Designing a nanobody against an OB domain-containing protein

Target, an OB domain-containing protein: MKIREIKRGMSGISVEGKIVEKSETRRVRTRYGLRSVADVTIQDDTGSIKLSLWEEKIDSVSIGDRVKVSDAYVTEFRNELQLNIPRSGNLEITEENILEL

Starting nanobody, numbered sequentially: QVQLVESGGGLVQPGGSLRLSCVASGFTSGGYVMLQIGWFRQAPGKEREGLSLINLASGGSTSYSDSVKGRFTISRDNAKNTVYLQMNSLKPEDTAVYYCVAAFYRGGENYIYWGQGTQVTVSS

Folding the sequences together gives this model.
């Protein structure tokens, strides 16, 4: 689905976009202990949305990569929508080099 | 309007050094996100060849072609939107027009912009 179509409370959705921004990694306390998290901004031709990445997924992506998330769910923080990947979900990553040597 | 402006070309003796600069402007106000920036060159009668790129993901990783690795160093001044190419141990075969090039993303599309080029001549 297109990013513009994403609404509060959606789940089980598939979204594709290019990573245009990546936050610094931070450590947060969770019910499972201290965990690393970073946010990326993904963009398509309709808009942008944050995607939260945890642990090993953080370093699996770079700015400029095309990603597809499957079985994602939407949360809201400070009036901004976020995509999240549950354990049942998947993240597919395609490295896109526009310029090559 | 996105612009890339090179400077620092000129005439240098073999074994000498030059530093090229490229200033990128006009992309922030247009909503562009810079993805890559780097240097290509074209010698008379030859195909254009890539020399070095900065990929701005993950702290700006760099790559080099085998023809310049160890002699050329790319670097970036984020505060000035400027990229440099330090060229050491120059050889006559490095004589070429040197181009700054950048790839941008905006609104679902990729864009490539080229500078006008700066001449580098390595000769006695």
């Amino acid at each position: 689905m297109k990013i513009r179509e994403i609404k509060r409370g959606m789940s089980g959705i598939s979204v594709e976009g290019k990573i245009v921004e990546k936050s610094e990694t931070r450590r947060v306390r969770t019910r499972y202990g201290l965990r690393s998290v970073a946010d990326v901004t993904i963009q398509d031709d309709t808009g942008s949305i944050k995607l939260s990445l945890w642990e090993e997924k953080i370093d699996s992506v770079s700015i400029g990569d095309r990603v597809k998330v499957s079985d994602a769910y939407v949360t809201e923080f400070r009036n901004e929508l976020q995509l999240n990947i549950p354990r049942s979900g998947n993240l597919e990553i395609t490295e896109e080099n526009i310029l090559e040597l | 309007q996105v612009q890339l402006v090179e400077s620092g070309g000129g005439l240098v003796q073999p074994g000498g050094s030059l530093r090229l600069s490229c200033v990128a402007s006009g992309f922030t106000s247009g909503g562009y996100v810079m993805l890559q920036i780097g240097w290509f060159r074209q010698a008379p009668g030859k195909e254009r060849e890539g020399l070095s790129l900065i990929n701005l993901a993950s702290g700006g990783s760099t790559s080099y072609s085998d023809s310049v690795k160890g002699r050329f160093t790319i670097s970036r001044d984020n505060a000035k939107n400027t990229v440099y190419l330090q060229m050491n141990s120059l050889k006559p075969e490095d004589t070429a027009v040197y181009y700054c090039v950048a790839a941008f993303y905006r609104g679902g599309e990729n864009y490539i912009y080229w500078g006008q080029g700066t001449q580098v001549t390595v000769s006695s």

All structures here, and all verdicts on whether a replacement strengthens, weakens or maintains binding, are computed rather than measured.

1. The starting nanobody is the first template. Its CDR3 residue Y105 lies against target K18, V20 and Q43 and hydrogen-bonds to the Q43 backbone. What does Y to L at position 105 do? Result: The variant is predicted to bind worse. No reliable pose emerges; this patch may prefer a flat ring to a branched side chain.

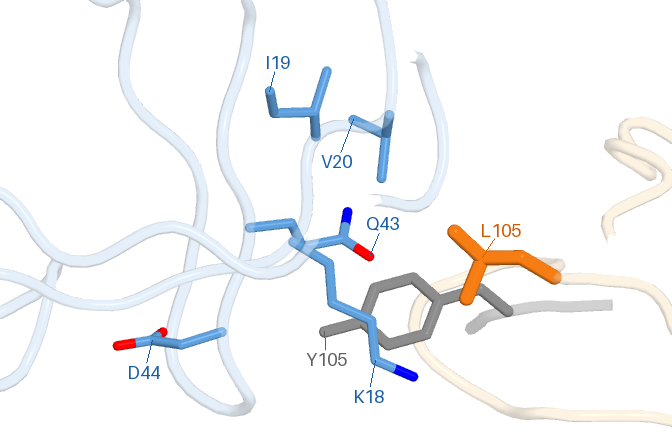
Y to L at position 105, old side chain gray and new orange, with target K18, V20 and Q43 in blue. Each close-up shows one of several predicted models, with close polar atoms joined by dashes; a bond that most other predictions lack is treated as absent in the text.

2. In CDR1, L35 grazes the target, while Q36 touches target L99 and hydrogen-bonds to the I98 and L99 backbone. CDR2's L53 rests on target L99, E100 and L101. What follows from L to Y at position 35, Q to N at position 36 and L to K at position 53? Result: Predicted binding is worse, and the pose uncertain. The shorter amide might miss the backbone, though any of the three could be responsible.

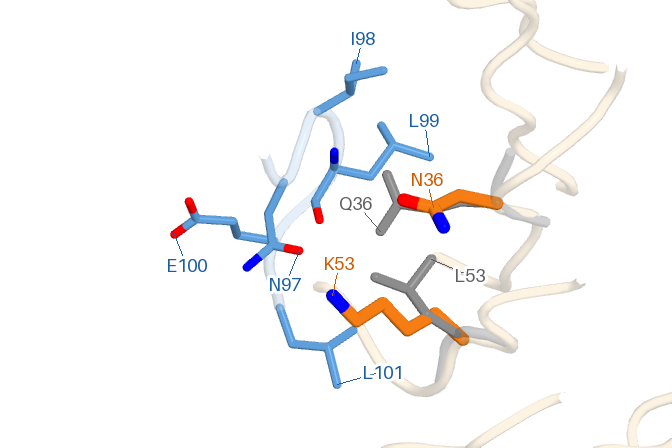
Replacements at 36 and 53, overlaid on the template's pose beside target N97 to L101.

3. CDR3's G107 hydrogen-bonds through its backbone to target Q43. How does G to L at position 107 fare? Result: It is predicted to bind about equally well, and the template stays. Leucine keeps the bond and adds contact with Q43, apparently without benefit.

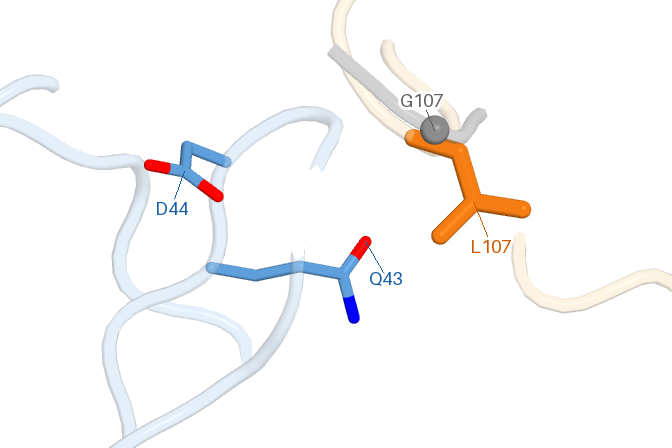
G to L at position 107, with target Q43 and D44.

4. Binder S61 (CDR2) and Y111 (CDR3) lack steady contacts, while Y105 covers target K18, V20 and Q43. What about S to T at position 61, Y to F at position 105 and Y to E at position 111? Result: This design is predicted to bind better and becomes the template. F105 keeps the packing without tyrosine's hydrogen bond, and binder G108 gains a backbone bond to target Q43. T61 and E111 make no lasting contact, which suggests F105 matters most, though this step does not isolate it.

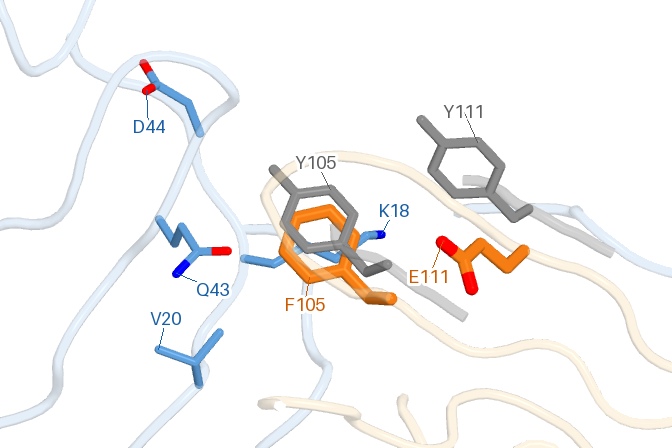
Replacements at 105 and 111, with target K18, V20 and Q43.

5. CDR2's A57 now sits against target G64, and CDR3's V101 against target L99. What comes of A to H at position 57 with V to M at position 101? Result: Far worse binding is predicted, with no dependable pose. Either larger side chain could crowd its contact.

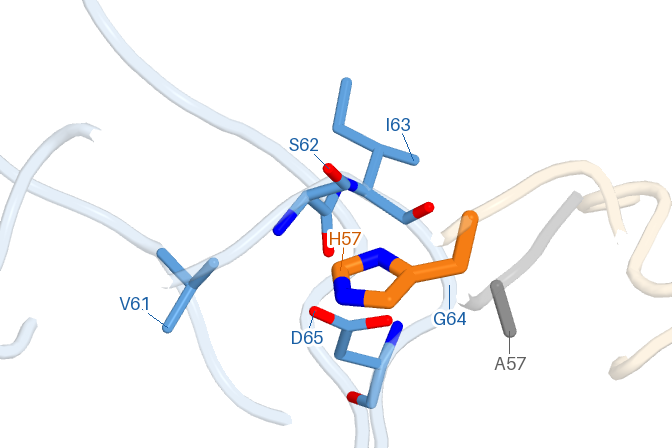
A to H at position 57, overlaid on the template's pose beside target V61 to D65.

6. Binder L53 contacts target L99 to L101, and CDR3's A103 contacts target I98 and L99. How do L to I at position 53 and A to S at position 103 fare? Result: The pair is predicted to bind better and enters the template. Both residues keep the same partners, so the contacts do not explain the gain.

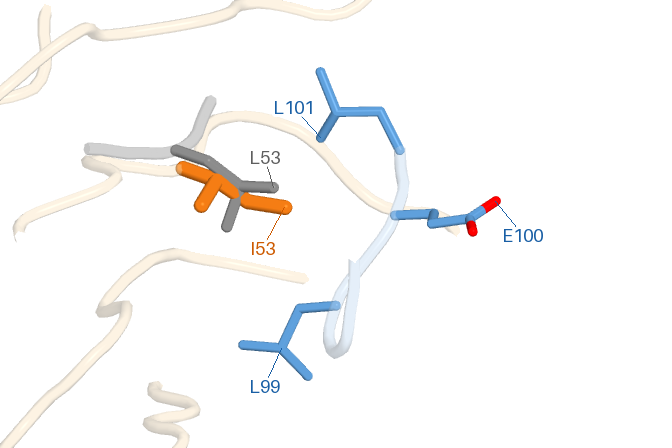
L to I at position 53, with target L99, E100 and L101.

7. CDR1's V33 leans on target V20, and binder A57 on target G64. What happens with V to R at position 33 and A to G at position 57? Result: The variant is predicted to bind far worse and cannot be placed reliably. Arginine may suit the nonpolar contact poorly, or glycine may loosen CDR2.

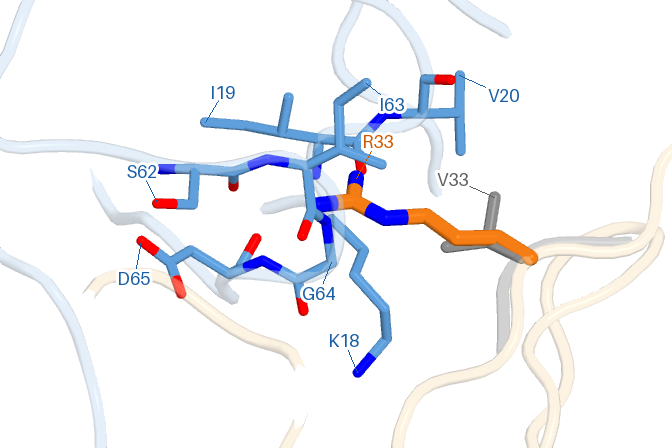
V to R at position 33, overlaid on the template's pose beside target K18, V20 and I63.

8. Binder A57 meets target G64, and binder S103 meets target I98 and L99. What about A to S at position 57 with S to Y at position 103? Result: Predicted binding is much worse. Y103 retains its neighbours and hydrogen-bonds to target K18, but S57 only brushes target S62 and I63, and binder N110 loses its bond to target E96. Those losses may outweigh the new bond.

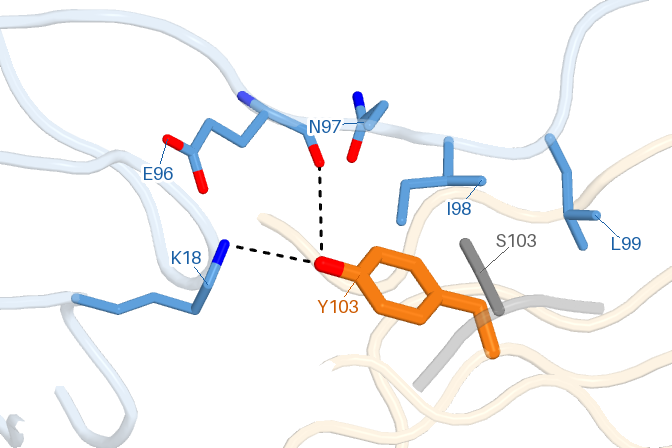
S to Y at position 103, with target K18, E96, I98 and L99.

9. Binder Q36 lies against target L99 and hydrogen-bonds to its backbone. What does Q to F at position 36 do? Result: It is predicted to bind far worse, without a settled pose. Phenylalanine's side chain cannot make that bond, so the amide is probably an anchor.

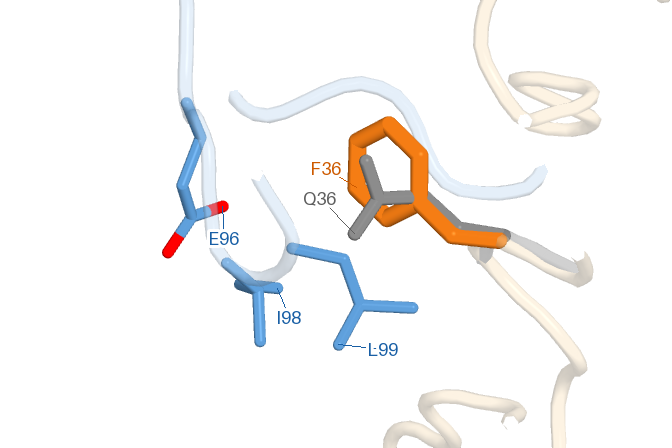
Q to F at position 36, overlaid on the template's pose beside target I98 and L99.

10. Binder A57 touches target G64, while binder F105 covers target K18, V20 and Q43. How do A to L at position 57 and F to Y at position 105 fare? Result: Much worse binding is predicted, and placement is uncertain. Leucine may be too bulky beside G64, but the restored hydroxyl could also contribute.

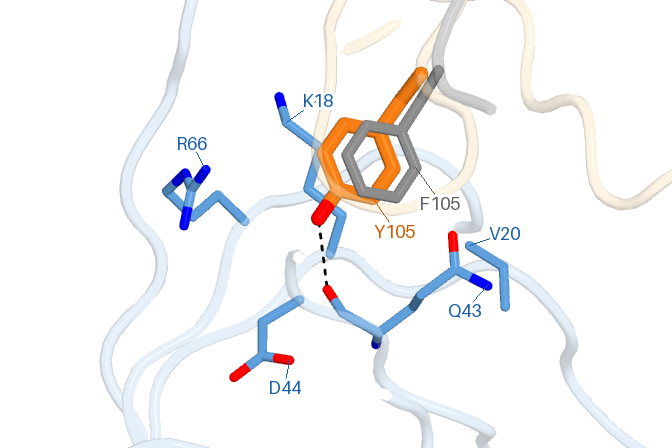
F to Y at position 105, with target K18, V20, Q43 and R66.

11. Binder I53 rests on target L99 to L101, A57 meets target G64, and the G108 backbone bonds to target Q43. What follows from I to F at position 53, A to L at position 57 and G to Q at position 108? Result: The combination is predicted to bind far worse. It has no convincing pose; all three replacements add bulk, so crowding is plausible at any of them.

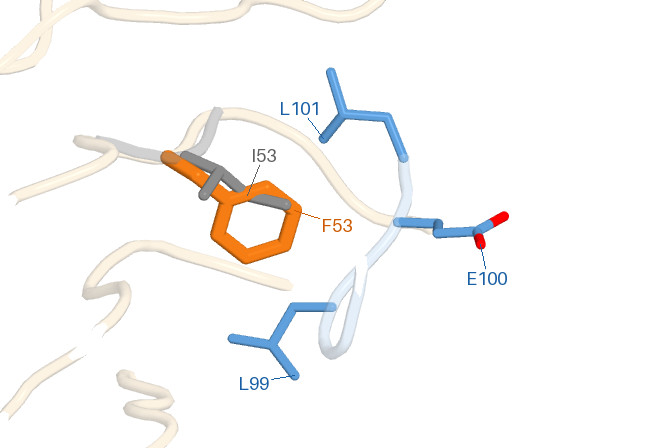
I to F at position 53, overlaid on the template's pose beside target L99 to L101.

12. CDR2's N55 has no steady target partner. What does N to K at position 55 do? Result: Better binding is predicted, and K55 joins the template. It only skims target E96 and N97, but the binder's S58 backbone gains a hydrogen bond to target S62, and binder N110 gains one to target K18. The positive charge may complement this acidic region and help the loops settle.

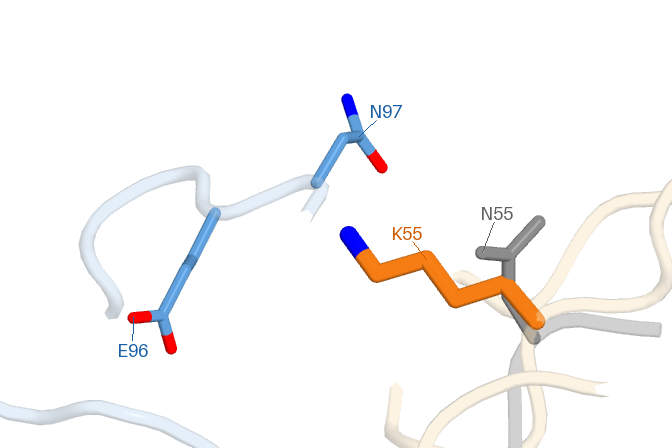
N to K at position 55, with target E96 and N97.

13. Binder F105 still covers target K18, V20 and Q43. What does F to Y at position 105 do alone? Result: The variant is predicted to bind worse. Tyrosine keeps the packing and regains its bond to the Q43 backbone, but binder N110 loses its bond to target K18. Accommodating the hydroxyl may shift CDR3, and the comparison supports a role for F105 in step 4.

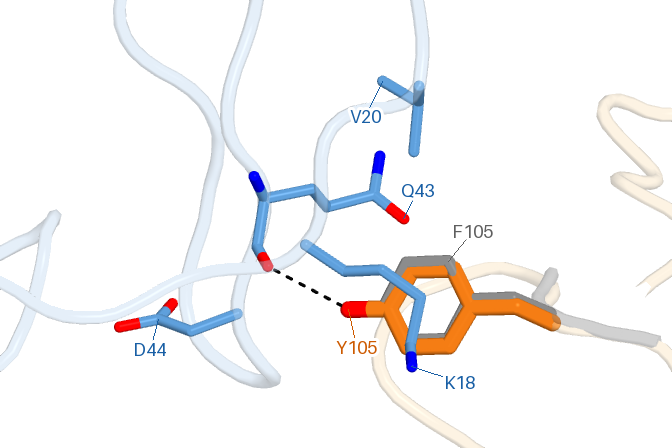
F to Y at position 105, with target K18, V20, Q43 and D44.

14. Binder V101 presses against target L99. How does V to Y at position 101 fare? Result: Predicted binding is far worse, with no trustworthy pose. As with methionine in step 5, the space beside L99 may be too small.

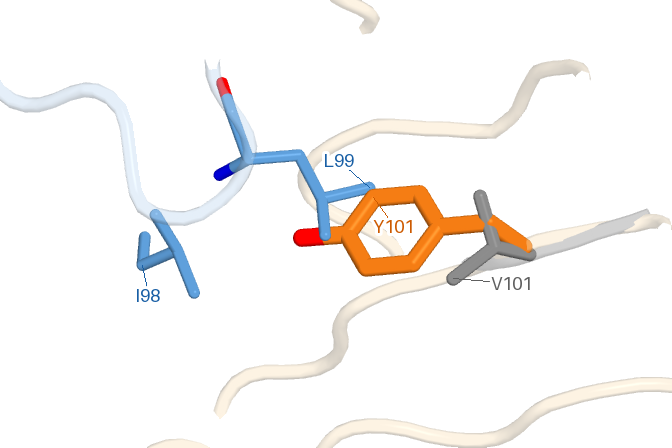
V to Y at position 101, overlaid on the template's pose beside target I98 and L99.

15. Binder I53 spans target L99, E100 and L101. What about I to H at position 53? Result: It is predicted to bind far worse. H53 contacts target I98 and L99, abandoning E100 and L101. Binder Q36 gains contact with target I98 and a bond to the E96 backbone, and framework F40 reaches target L99. The polar ring seems to push this target segment into a less favorable arrangement.

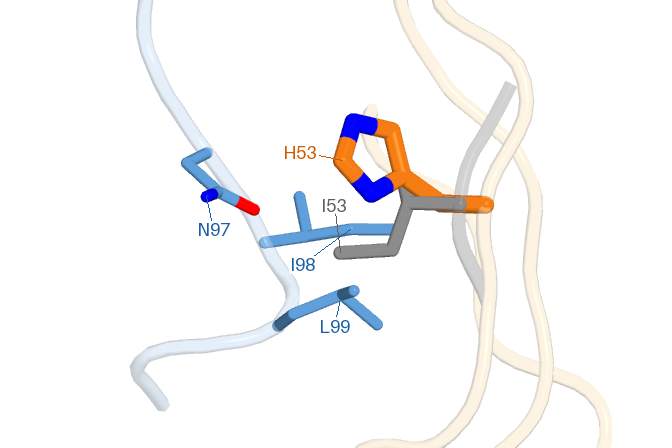
I to H at position 53, with the template overlaid on the new pose beside target N97 to L99.

16. Binder F105 lies on target K18, V20 and Q43, and the binder's G108 backbone bonds to that Q43. What comes of F to H at position 105 with G to A at position 108? Result: Far worse binding is predicted, and no clear pose remains. Histidine offers less nonpolar surface, and alanine may restrict the loop; their effects cannot be separated.

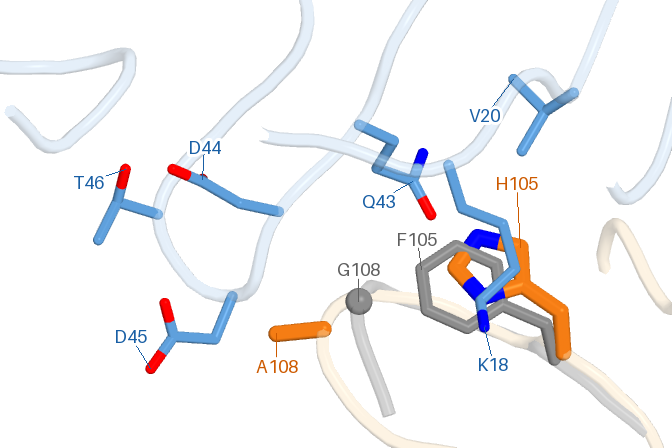
Replacements at 105 and 108, overlaid on the template's pose beside target K18, V20 and Q43.

17. Binder S103 nestles against target I98 and L99. What does S to K at position 103 do? Result: The variant is predicted to bind much worse and lacks a reliable placement. A long, charged side chain probably fits poorly against these hydrophobic residues.

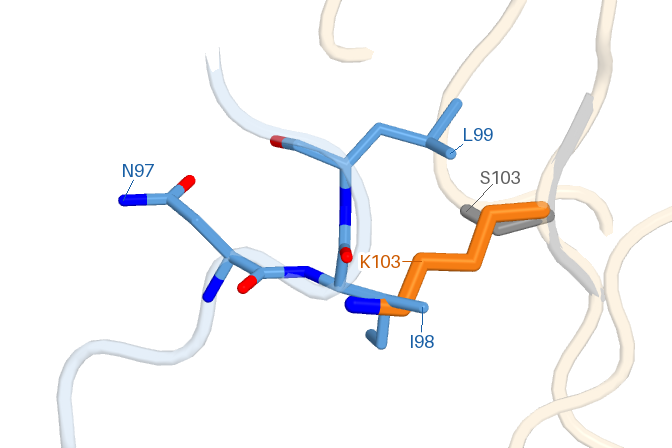
S to K at position 103, overlaid on the template's pose beside target I98 and L99.

18. Binder Q36 bonds to the backbone of target I98 and L99, and binder F105 covers target K18, V20 and Q43. How do Q to F at position 36 and F to V at position 105 fare? Result: Predicted binding is far worse, with the pose unresolved. F36 alone was enough for that in step 9, so valine's share is unknown.

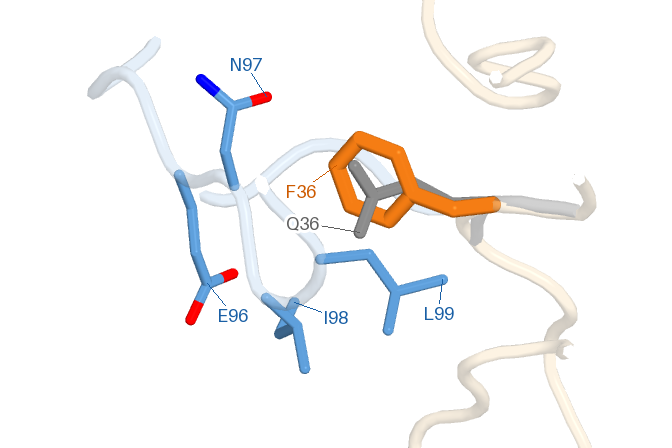
Q to F at position 36, overlaid on the template's pose beside target E96 to L99.

19. CDR2's S58 hydrogen-bonds to target S62 and D65, binder S103 meets target I98 and L99, and binder F105 covers the target's V20 patch. What about S to N at position 58, S to H at position 103 and F to S at position 105? Result: The design is predicted to bind far worse. No credible pose emerges, perhaps because three contact areas are disturbed together.

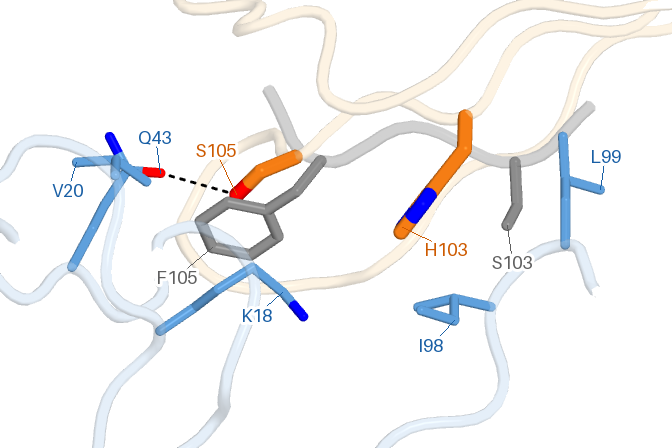
Replacements at 103 and 105, with target K18, V20, Q43, I98 and L99.

The best design is the template from step 12, carrying I53, K55, T61, S103, F105 and E111. It is predicted to bind far better than the start, with moderate confidence in the modelled interface.

Final nanobody: QVQLVESGGGLVQPGGSLRLSCVASGFTSGGYVMLQIGWFRQAPGKEREGLSIIKLASGGTTSYSDSVKGRFTISRDNAKNTVYLQMNSLKPEDTAVYYCVASFFRGGENEIYWGQGTQVTVSS

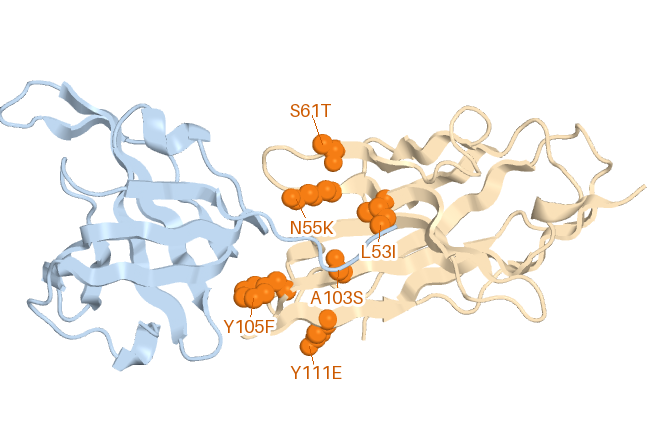
The final complex, target pale blue and binder pale orange, with side chains that differ from the start as orange spheres.

The predictions favor a binder that surrounds target I98 and L99 with closely fitting side chains: aliphatic I53, V101 and I112, a small residue at 103, and Q36 to bond to the target backbone. On the target's K18, V20 and Q43 patch, they favor phenylalanine at 105, supported by binder V33 and hydrogen bonds from binder G108 and N110. In CDR2, they favor lysine at 55 near target E96, while small A57 and S58 lie along target S62 to D65, although neither of those two was changed alone.

They argue against bulk at 101, a long charged residue at 103, histidine at 53, loss of the amide at 36, and leucine or tyrosine at 105. An added hydrogen bond is worth checking against the rest of the interface, since it can come with the loss of another and with worse predicted binding.